Target, a bacterial RelE/ParE family toxin of a type II toxin-antitoxin system: MQIQFITPASQEFLAAIDFYEAQAPGLGEEFIFDVEGSLKLLADFPNLGSRGPAGTRRIHLHRFPYSLVYRFETDLLWIIAVEHQRRRPGFWMDRV

Starting minibinder, 63 residues: MDEEAERLLVEAKKAVEKGGRKSKKARRLRREIKEKLKNNPDISPTERRYFRFELLVLFPISS

Folding the sequences together gives this model.
């Protein structure tokens, strides 16, 4: 199993880290831990996420109002978006 | 700023591109970067967080 971020998703990940660190010292690292835990879960259970459009799935982070939008085929799992729950649904659709 | 950790990260990115994430060189470089971050009191929290982010994106299923 391989997990990879597309570039826009990694940029969203970094932006969220910076946003939370600005809220309180150390909160950016807590966000990283939450994403890491979700990636480990997806490595074991890639079909866990709720189905969405264009063959994508999504899972919610444990502690933060974000979801990982991903697509899983064979042995490759692509993280398509690191999505804040208040963003427009499907803002990432041109990435698929 | 830890220049050695930055150089190792650049080398790790090259190693992944050339031989893949599971290559012996890529895995060695990942360990070296983690050790430098873990044991270096001169690395700022901001730098440590940046390197942790970069490592997770480069090796998403490794802690």
């Amino acid at each position: 199993m391989q997990i990879q971020f597309i570039t826009p998703a990694s940029q969203e990940f970094l932006a969220a880290i910076d946003f939370y660190e600005a809220q309180a010292p150390g909160l950016g690292e807590e966000f990283i831990f939450d994403v890491e835990g979700s990636l480990k879960l997806l490595a074991d259970f890639p079909n866990l996420g709720s189905r969405g459009p264009a063959g994508t799935r999504r899972i919610h982070l444990h502690r933060f109002p974000y979801s990982l939008v991903y697509r899983f085929e064979t042995d490759l799992l692509w993280i398509i978006a690191v999505e804040h729950q208040r963003r427009r649904p499907g803002f990432w659709m041109d990435r698929v | 700023m830890d220049e050695e950790a930055e150089r190792l990260l650049v080398e790790a990115k090259k190693a992944v591109e050339k031989g893949g994430r599971k290559s012996k060189k890529a895995r060695r470089l990942r360990r070296e970067i983690k050790e430098k971050l873990k044991n270096n009191p001169d690395i700022s929290p901001t730098e440590r967080r940046y390197f942790r982010f970069e490592l997770l994106v480069l090796f998403p299923i490794s802690s």

The site combines a strand near the toxin's N terminus (Q2 to F5) with helical residues from S10 to A43, both hydrophobic and charged. The binder meets it with helix 3 and the following loop. Each step mutates the best binder so far, called the parent. All structures and binding effects here are computed, and none has been measured.

## Step 1: positions 49 and 62

Mutating R to N at position 49 and S to N at position 62 is strongly favored by the calculation. In helix 3, the shorter N49 replaces a salt bridge to target E21 with a hydrogen bond and still lies against I17 and I32. Loop residue N62 only grazes the target, while binder R21 gains a hydrogen bond to the target's I3 backbone. The mutations share the credit, and both are carried forward.

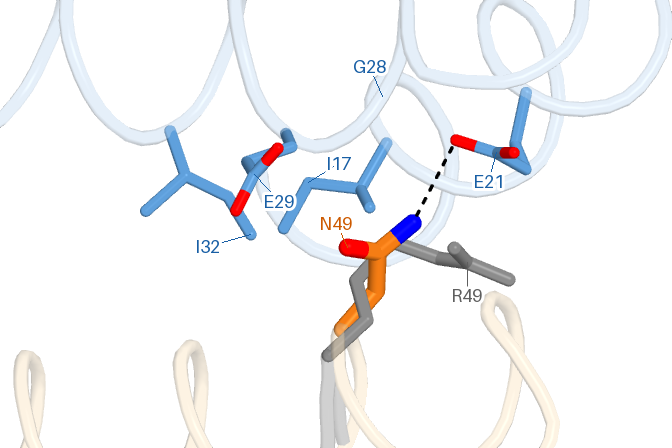
R to N at position 49 near target I17, E21 and I32, with the old side chain gray, the new one orange and target residues blue. The close-ups each come from a single predicted structure, whose polar contacts are dashed; the text counts only contacts that most of the models share.

## Step 2: positions 46 and 49

With T to R at position 46 and N to H at position 49, predicted affinity decreases sharply. No reliable pose emerges. Both helix 3 positions lay near target E21, and the larger side chains may crowd it.

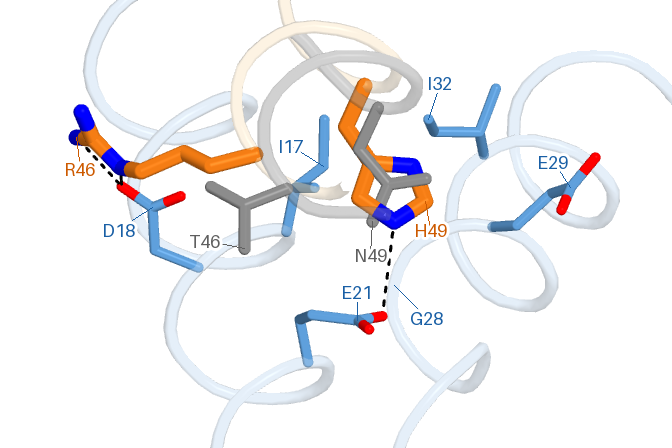
T to R at position 46 and N to H at position 49, near target I17 and E21.

## Step 3: positions 56 and 60

The variant with L to V at position 56 and P to M at position 60 comes out behind in the prediction. The shorter V56 in helix 3 no longer reaches target L39. M60 extends along the target's strand, but binder I61 loses M1, I3 and A43, perhaps because proline had shaped the loop.

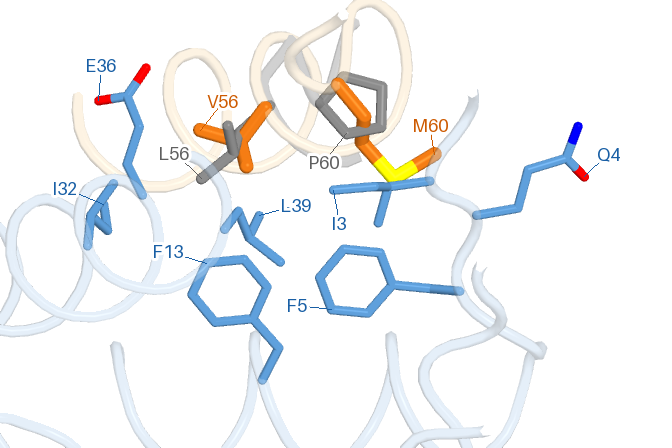
L to V at position 56 and P to M at position 60, near target I3, F13 and L39.

## Step 4: positions 52 and 53

Changing R to L at position 52 and F to V at position 53 is predicted to be very harmful. The complex cannot be modelled with confidence. Helix 3 gives up both a salt bridge to target E29 and a ring resting on S10, F13, L14 and I17.

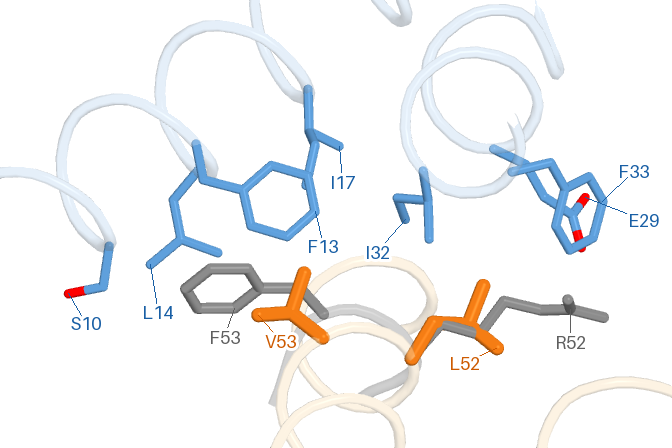
R to L at position 52 and F to V at position 53, near target F13, I17 and E29.

## Step 5: positions 53 and 62

A binder with F to N at position 53 and N to R at position 62 is predicted to bind much worse. Its placement is uncertain. Position 62 was peripheral, so the likelier cause is a polar amide facing the target's hydrophobic patch.

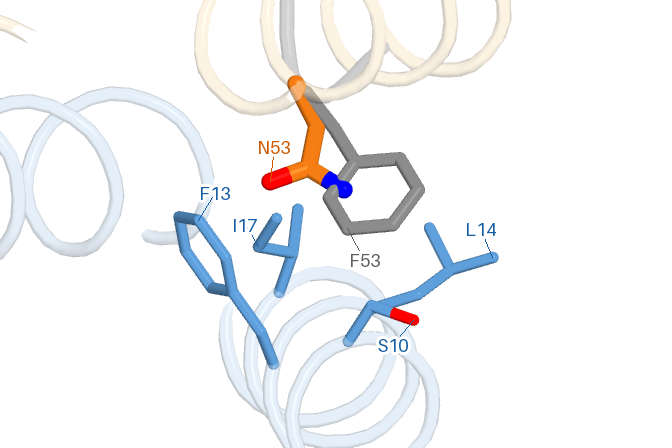
F to N at position 53, overlaid on the parent's pose near target F13, L14 and I17.

## Step 6: positions 21 and 53

The pairing of R to H at position 21 with F to L at position 53 is strongly disfavored by the calculation. There is no dependable pose. Histidine may be too short to reach the target's I3 backbone from the binder's loop, and leucine offers less surface than phenylalanine.

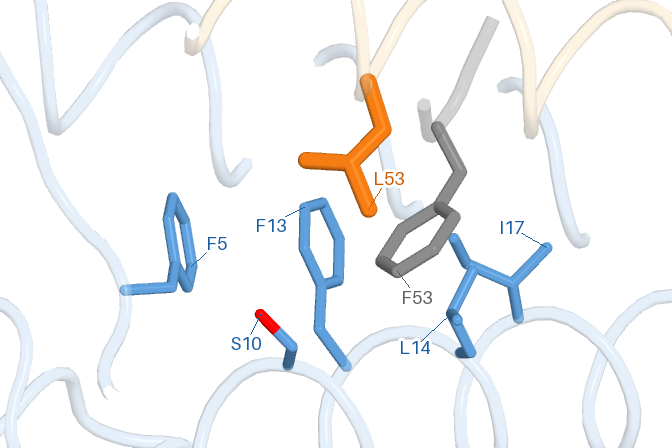
F to L at position 53, near target F13, L14 and I17.

## Step 7: positions 53 and 61

Predicted affinity decreases greatly with F to V at position 53 and I to M at position 61. V53 still meets the target's hydrophobic patch and adds I32, but loses S10, while binder M61 loses target M1. Valine probably fills the patch less completely than the ring.

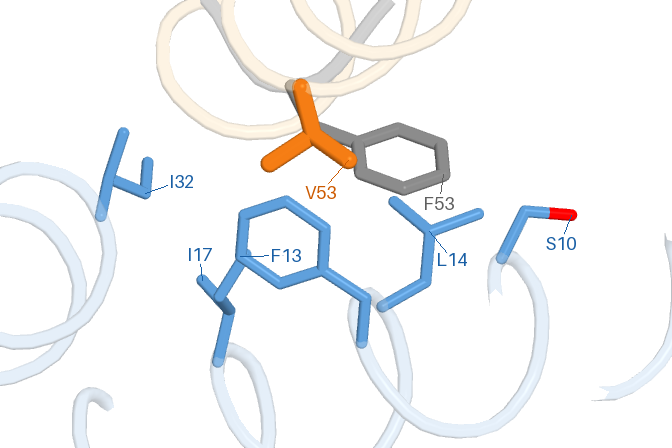
F to V at position 53, near target S10, F13, L14, I17 and I32.

## Step 8: positions 36 and 61

Mutating K to I at position 36 and I to L at position 61 is predicted to be helpful. Position 36, in helix 2, makes no lasting target contact before or after, and L61 keeps target M1, I3 and A43. Binder R21 gains a hydrogen bond to target Q2, but the contacts do not show which mutation matters. Both enter the new parent.

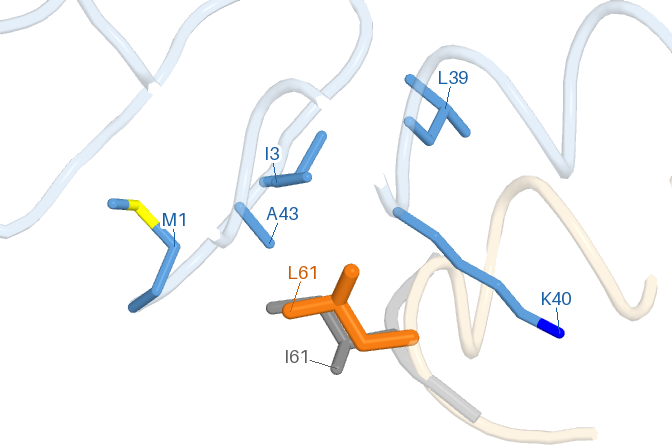
I to L at position 61, near target M1, I3 and A43.

## Step 9: positions 49 and 62

With N to H at position 49 and N to E at position 62, the design comes out far behind in the prediction. H49 touches target E21 without the hydrogen bond and leaves I17 and I32. Binder E62 makes no stable contact, possibly repelled by target E36. Binder R21 also loses Q2, and Y50 its packing on target L14.

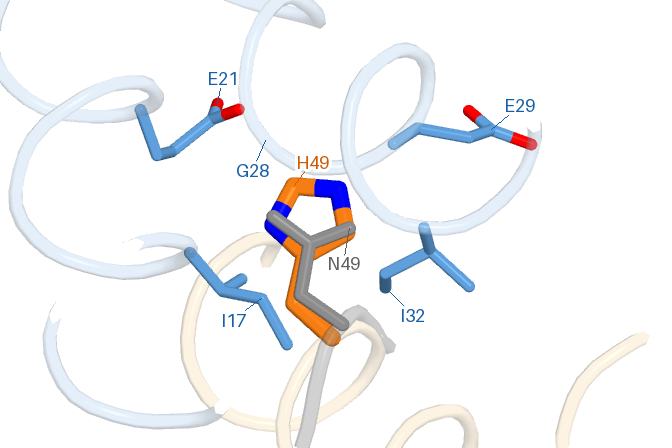
N to H at position 49, near target I17, E21, E29 and I32.

## Step 10: positions 53 and 57

Together, F to L at position 53 and V to A at position 57 are predicted to be very harmful. No trustworthy pose results. Both shrink the hydrophobic face of helix 3, which probably loosens its fit against target F5 and F13.

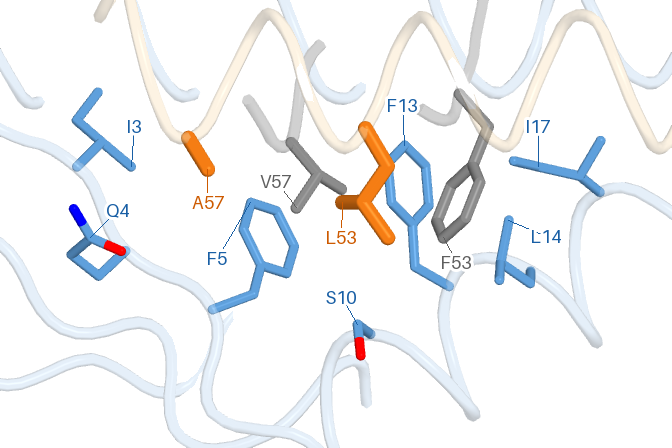
F to L at position 53 and V to A at position 57, near target F5, F13 and I17.

## Step 11: positions 52 and 60

The calculation strongly disfavors R to N at position 52 with P to L at position 60. N52 hydrogen-bonds to target E29, and L60 reaches beyond I3 to E36, L39 and K40. However, the binder shifts and its R21 loses Q2 and the I3 backbone, which the new contacts apparently cannot offset.

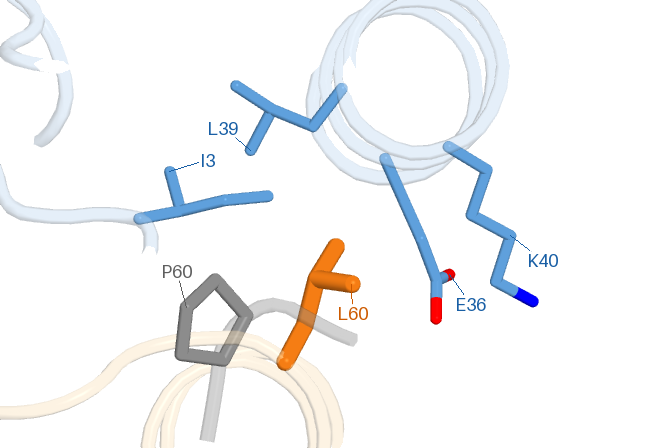
P to L at position 60, near target I3, E36, L39 and K40.

## Step 12: positions 49 and 53

The variant with N to R at position 49 and F to Y at position 53 is predicted to bind worse. R49 restores the salt bridge to target E21, and Y53 keeps the hydrophobic patch while hydrogen-bonding to the S10 backbone. Binder R21 loses its hydrogen bonds to the strand and Y50 leaves target L14, suggesting that the larger side chains disturb the fit.

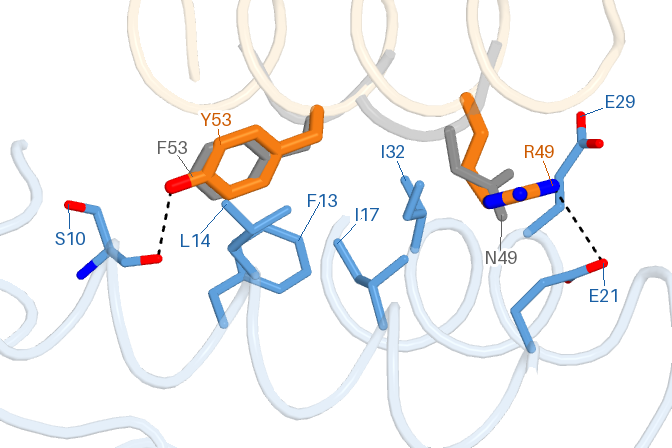
N to R at position 49 and F to Y at position 53, near target S10, F13 and E21.

## Step 13: positions 56 and 63

With L to F at position 56 and S to R at position 63, predicted affinity decreases steeply. F56 adds target F5 and V35, while the terminal R63 merely brushes A43. Binder V57 loses F5, N49 loses I32 and R21 loses Q2, as though the ring displaces its neighbors.

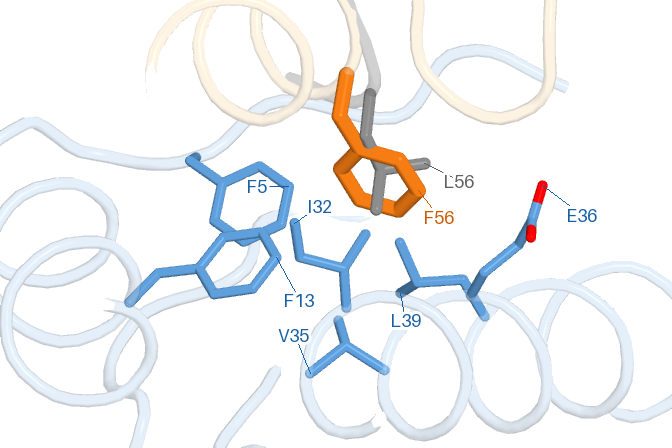
L to F at position 56, near target F5, F13, V35 and L39.

## Step 14: positions 21 and 57

Changing R to E at position 21 and V to W at position 57 is strongly disfavored by the calculation. The binding mode is unresolved. Glutamate cannot donate arginine's hydrogen bonds to target Q2 and I3, and tryptophan may be too large beside F5.

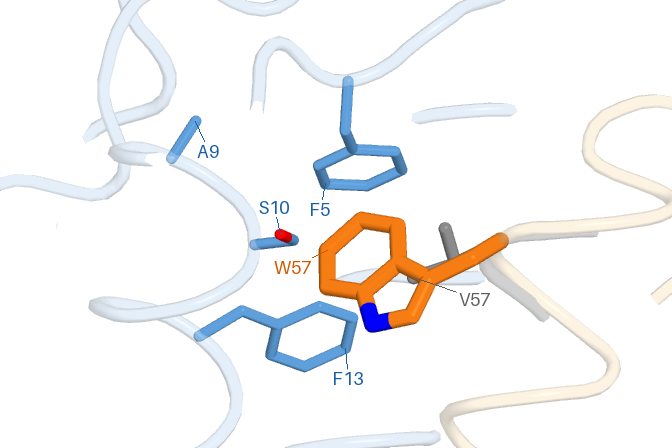
V to W at position 57, overlaid on the parent's pose near target F5, S10 and F13.

## Step 15: positions 49 and 61

A binder with N to H at position 49 and L to F at position 61 comes out well behind in the prediction. H49 again lacks the hydrogen bond to target E21, and F61 trades M1 for L39 and K40. Binder R21 loses its hold on the strand, possibly because of the added bulk.

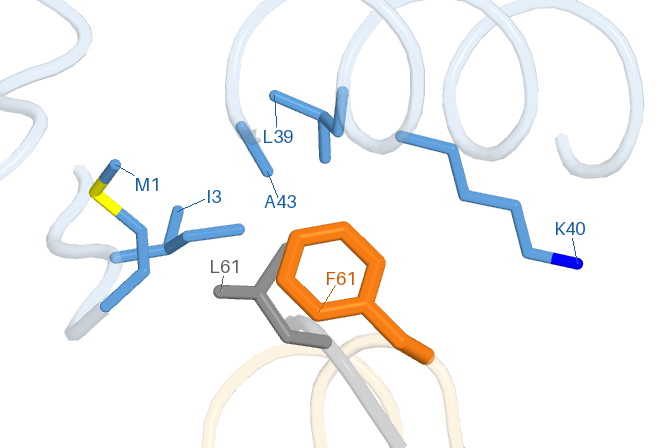
L to F at position 61, near target M1, I3, L39, K40 and A43.

## Step 16: positions 56 and 57

Combining L to F at position 56 with V to L at position 57 is predicted to be very harmful. F56 again adds target F5 and V35, and L57 adds S10. Yet binder R21 loses its hydrogen bonds and N49 leaves I32, consistent with overfilling the interface.

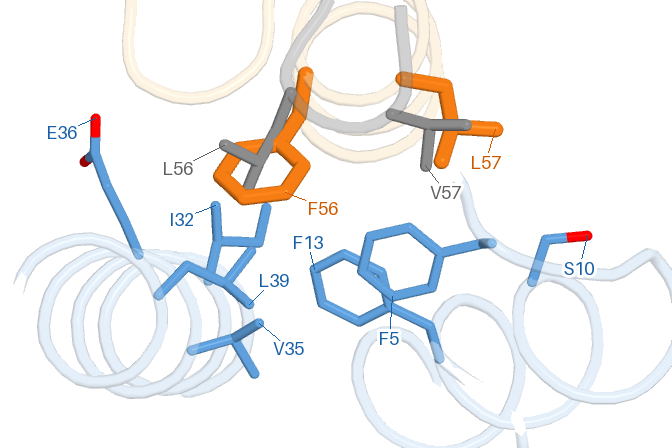
L to F at position 56 and V to L at position 57, near target F5, S10 and F13.

## Step 17: positions 49 and 61

The design with N to H at position 49 and L to V at position 61 is predicted to bind far worse. H49 loses target I17 and the hydrogen bond to E21. V61 touches only K40, and seems too short for M1, I3 and A43.

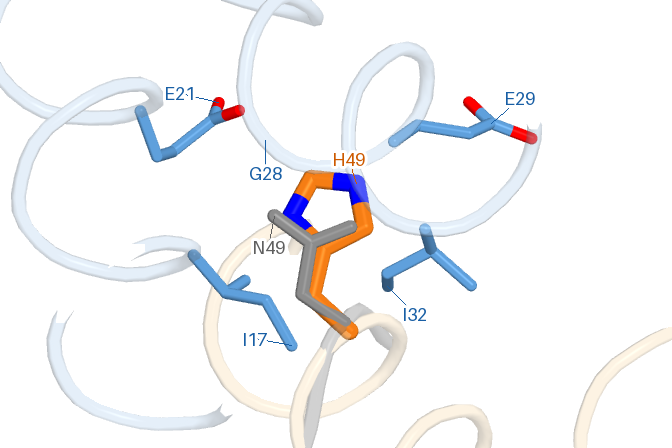
N to H at position 49, near target I17, E21, E29 and I32.

## Step 18: positions 49 and 62

Predicted affinity decreases markedly with N to E at position 49 and N to Q at position 62. No pose can be assigned confidently. The mutation at 62 is conservative, so repulsion between binder E49 and target E21 and E29 is the more plausible cause.

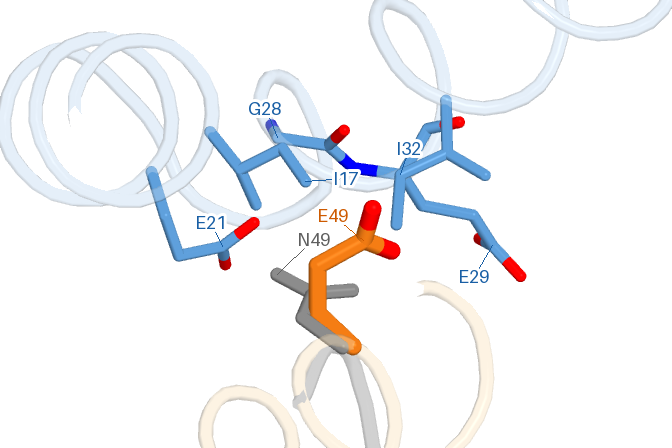
N to E at position 49, overlaid on the parent's pose near target E21 and E29.

## What the target asks of a binder

The best design is that of step 8, carrying I36, N49, L61 and N62. It has a confidently modelled interface and is predicted to bind far better than the start.

Final sequence: MDEEAERLLVEAKKAVEKGGRKSKKARRLRREIKEILKNNPDISPTERNYFRFELLVLFPLNS

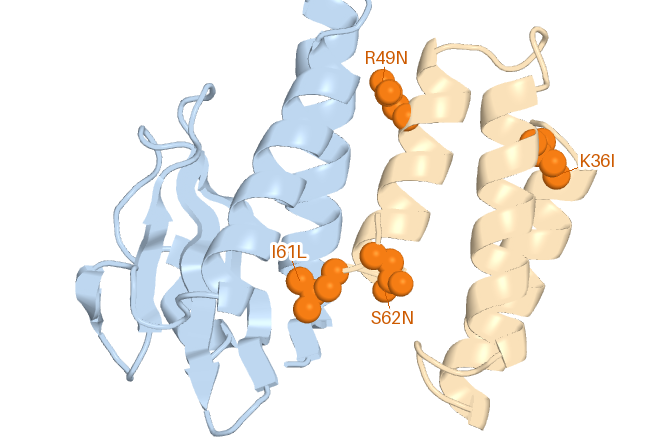
The final complex, with the target pale blue, the binder pale orange and side chains that differ from the start as orange spheres.

Because mutations came in pairs, preferences at single positions are inferences. The predictions favor a closely fitted hydrophobic face on the binder: F53 on target F13, L14 and I17, Y50 on L14, L56 on F13 and L39, and a small V57 on F5. In the following loop, they favor P60 against target I3 and leucine at 61 against M1, I3 and A43.

Polar contacts flank this face, with a compact, neutral N49 bonding to target E21 and a long donor, R21, bonding to Q2 and the I3 backbone. The predictions argue against replacing F53, putting histidine or a charge at 49, or changing side-chain size at 56, 57 and 61. Extra contacts tend not to help when they cost the binder its hydrogen bonds to the target's strand.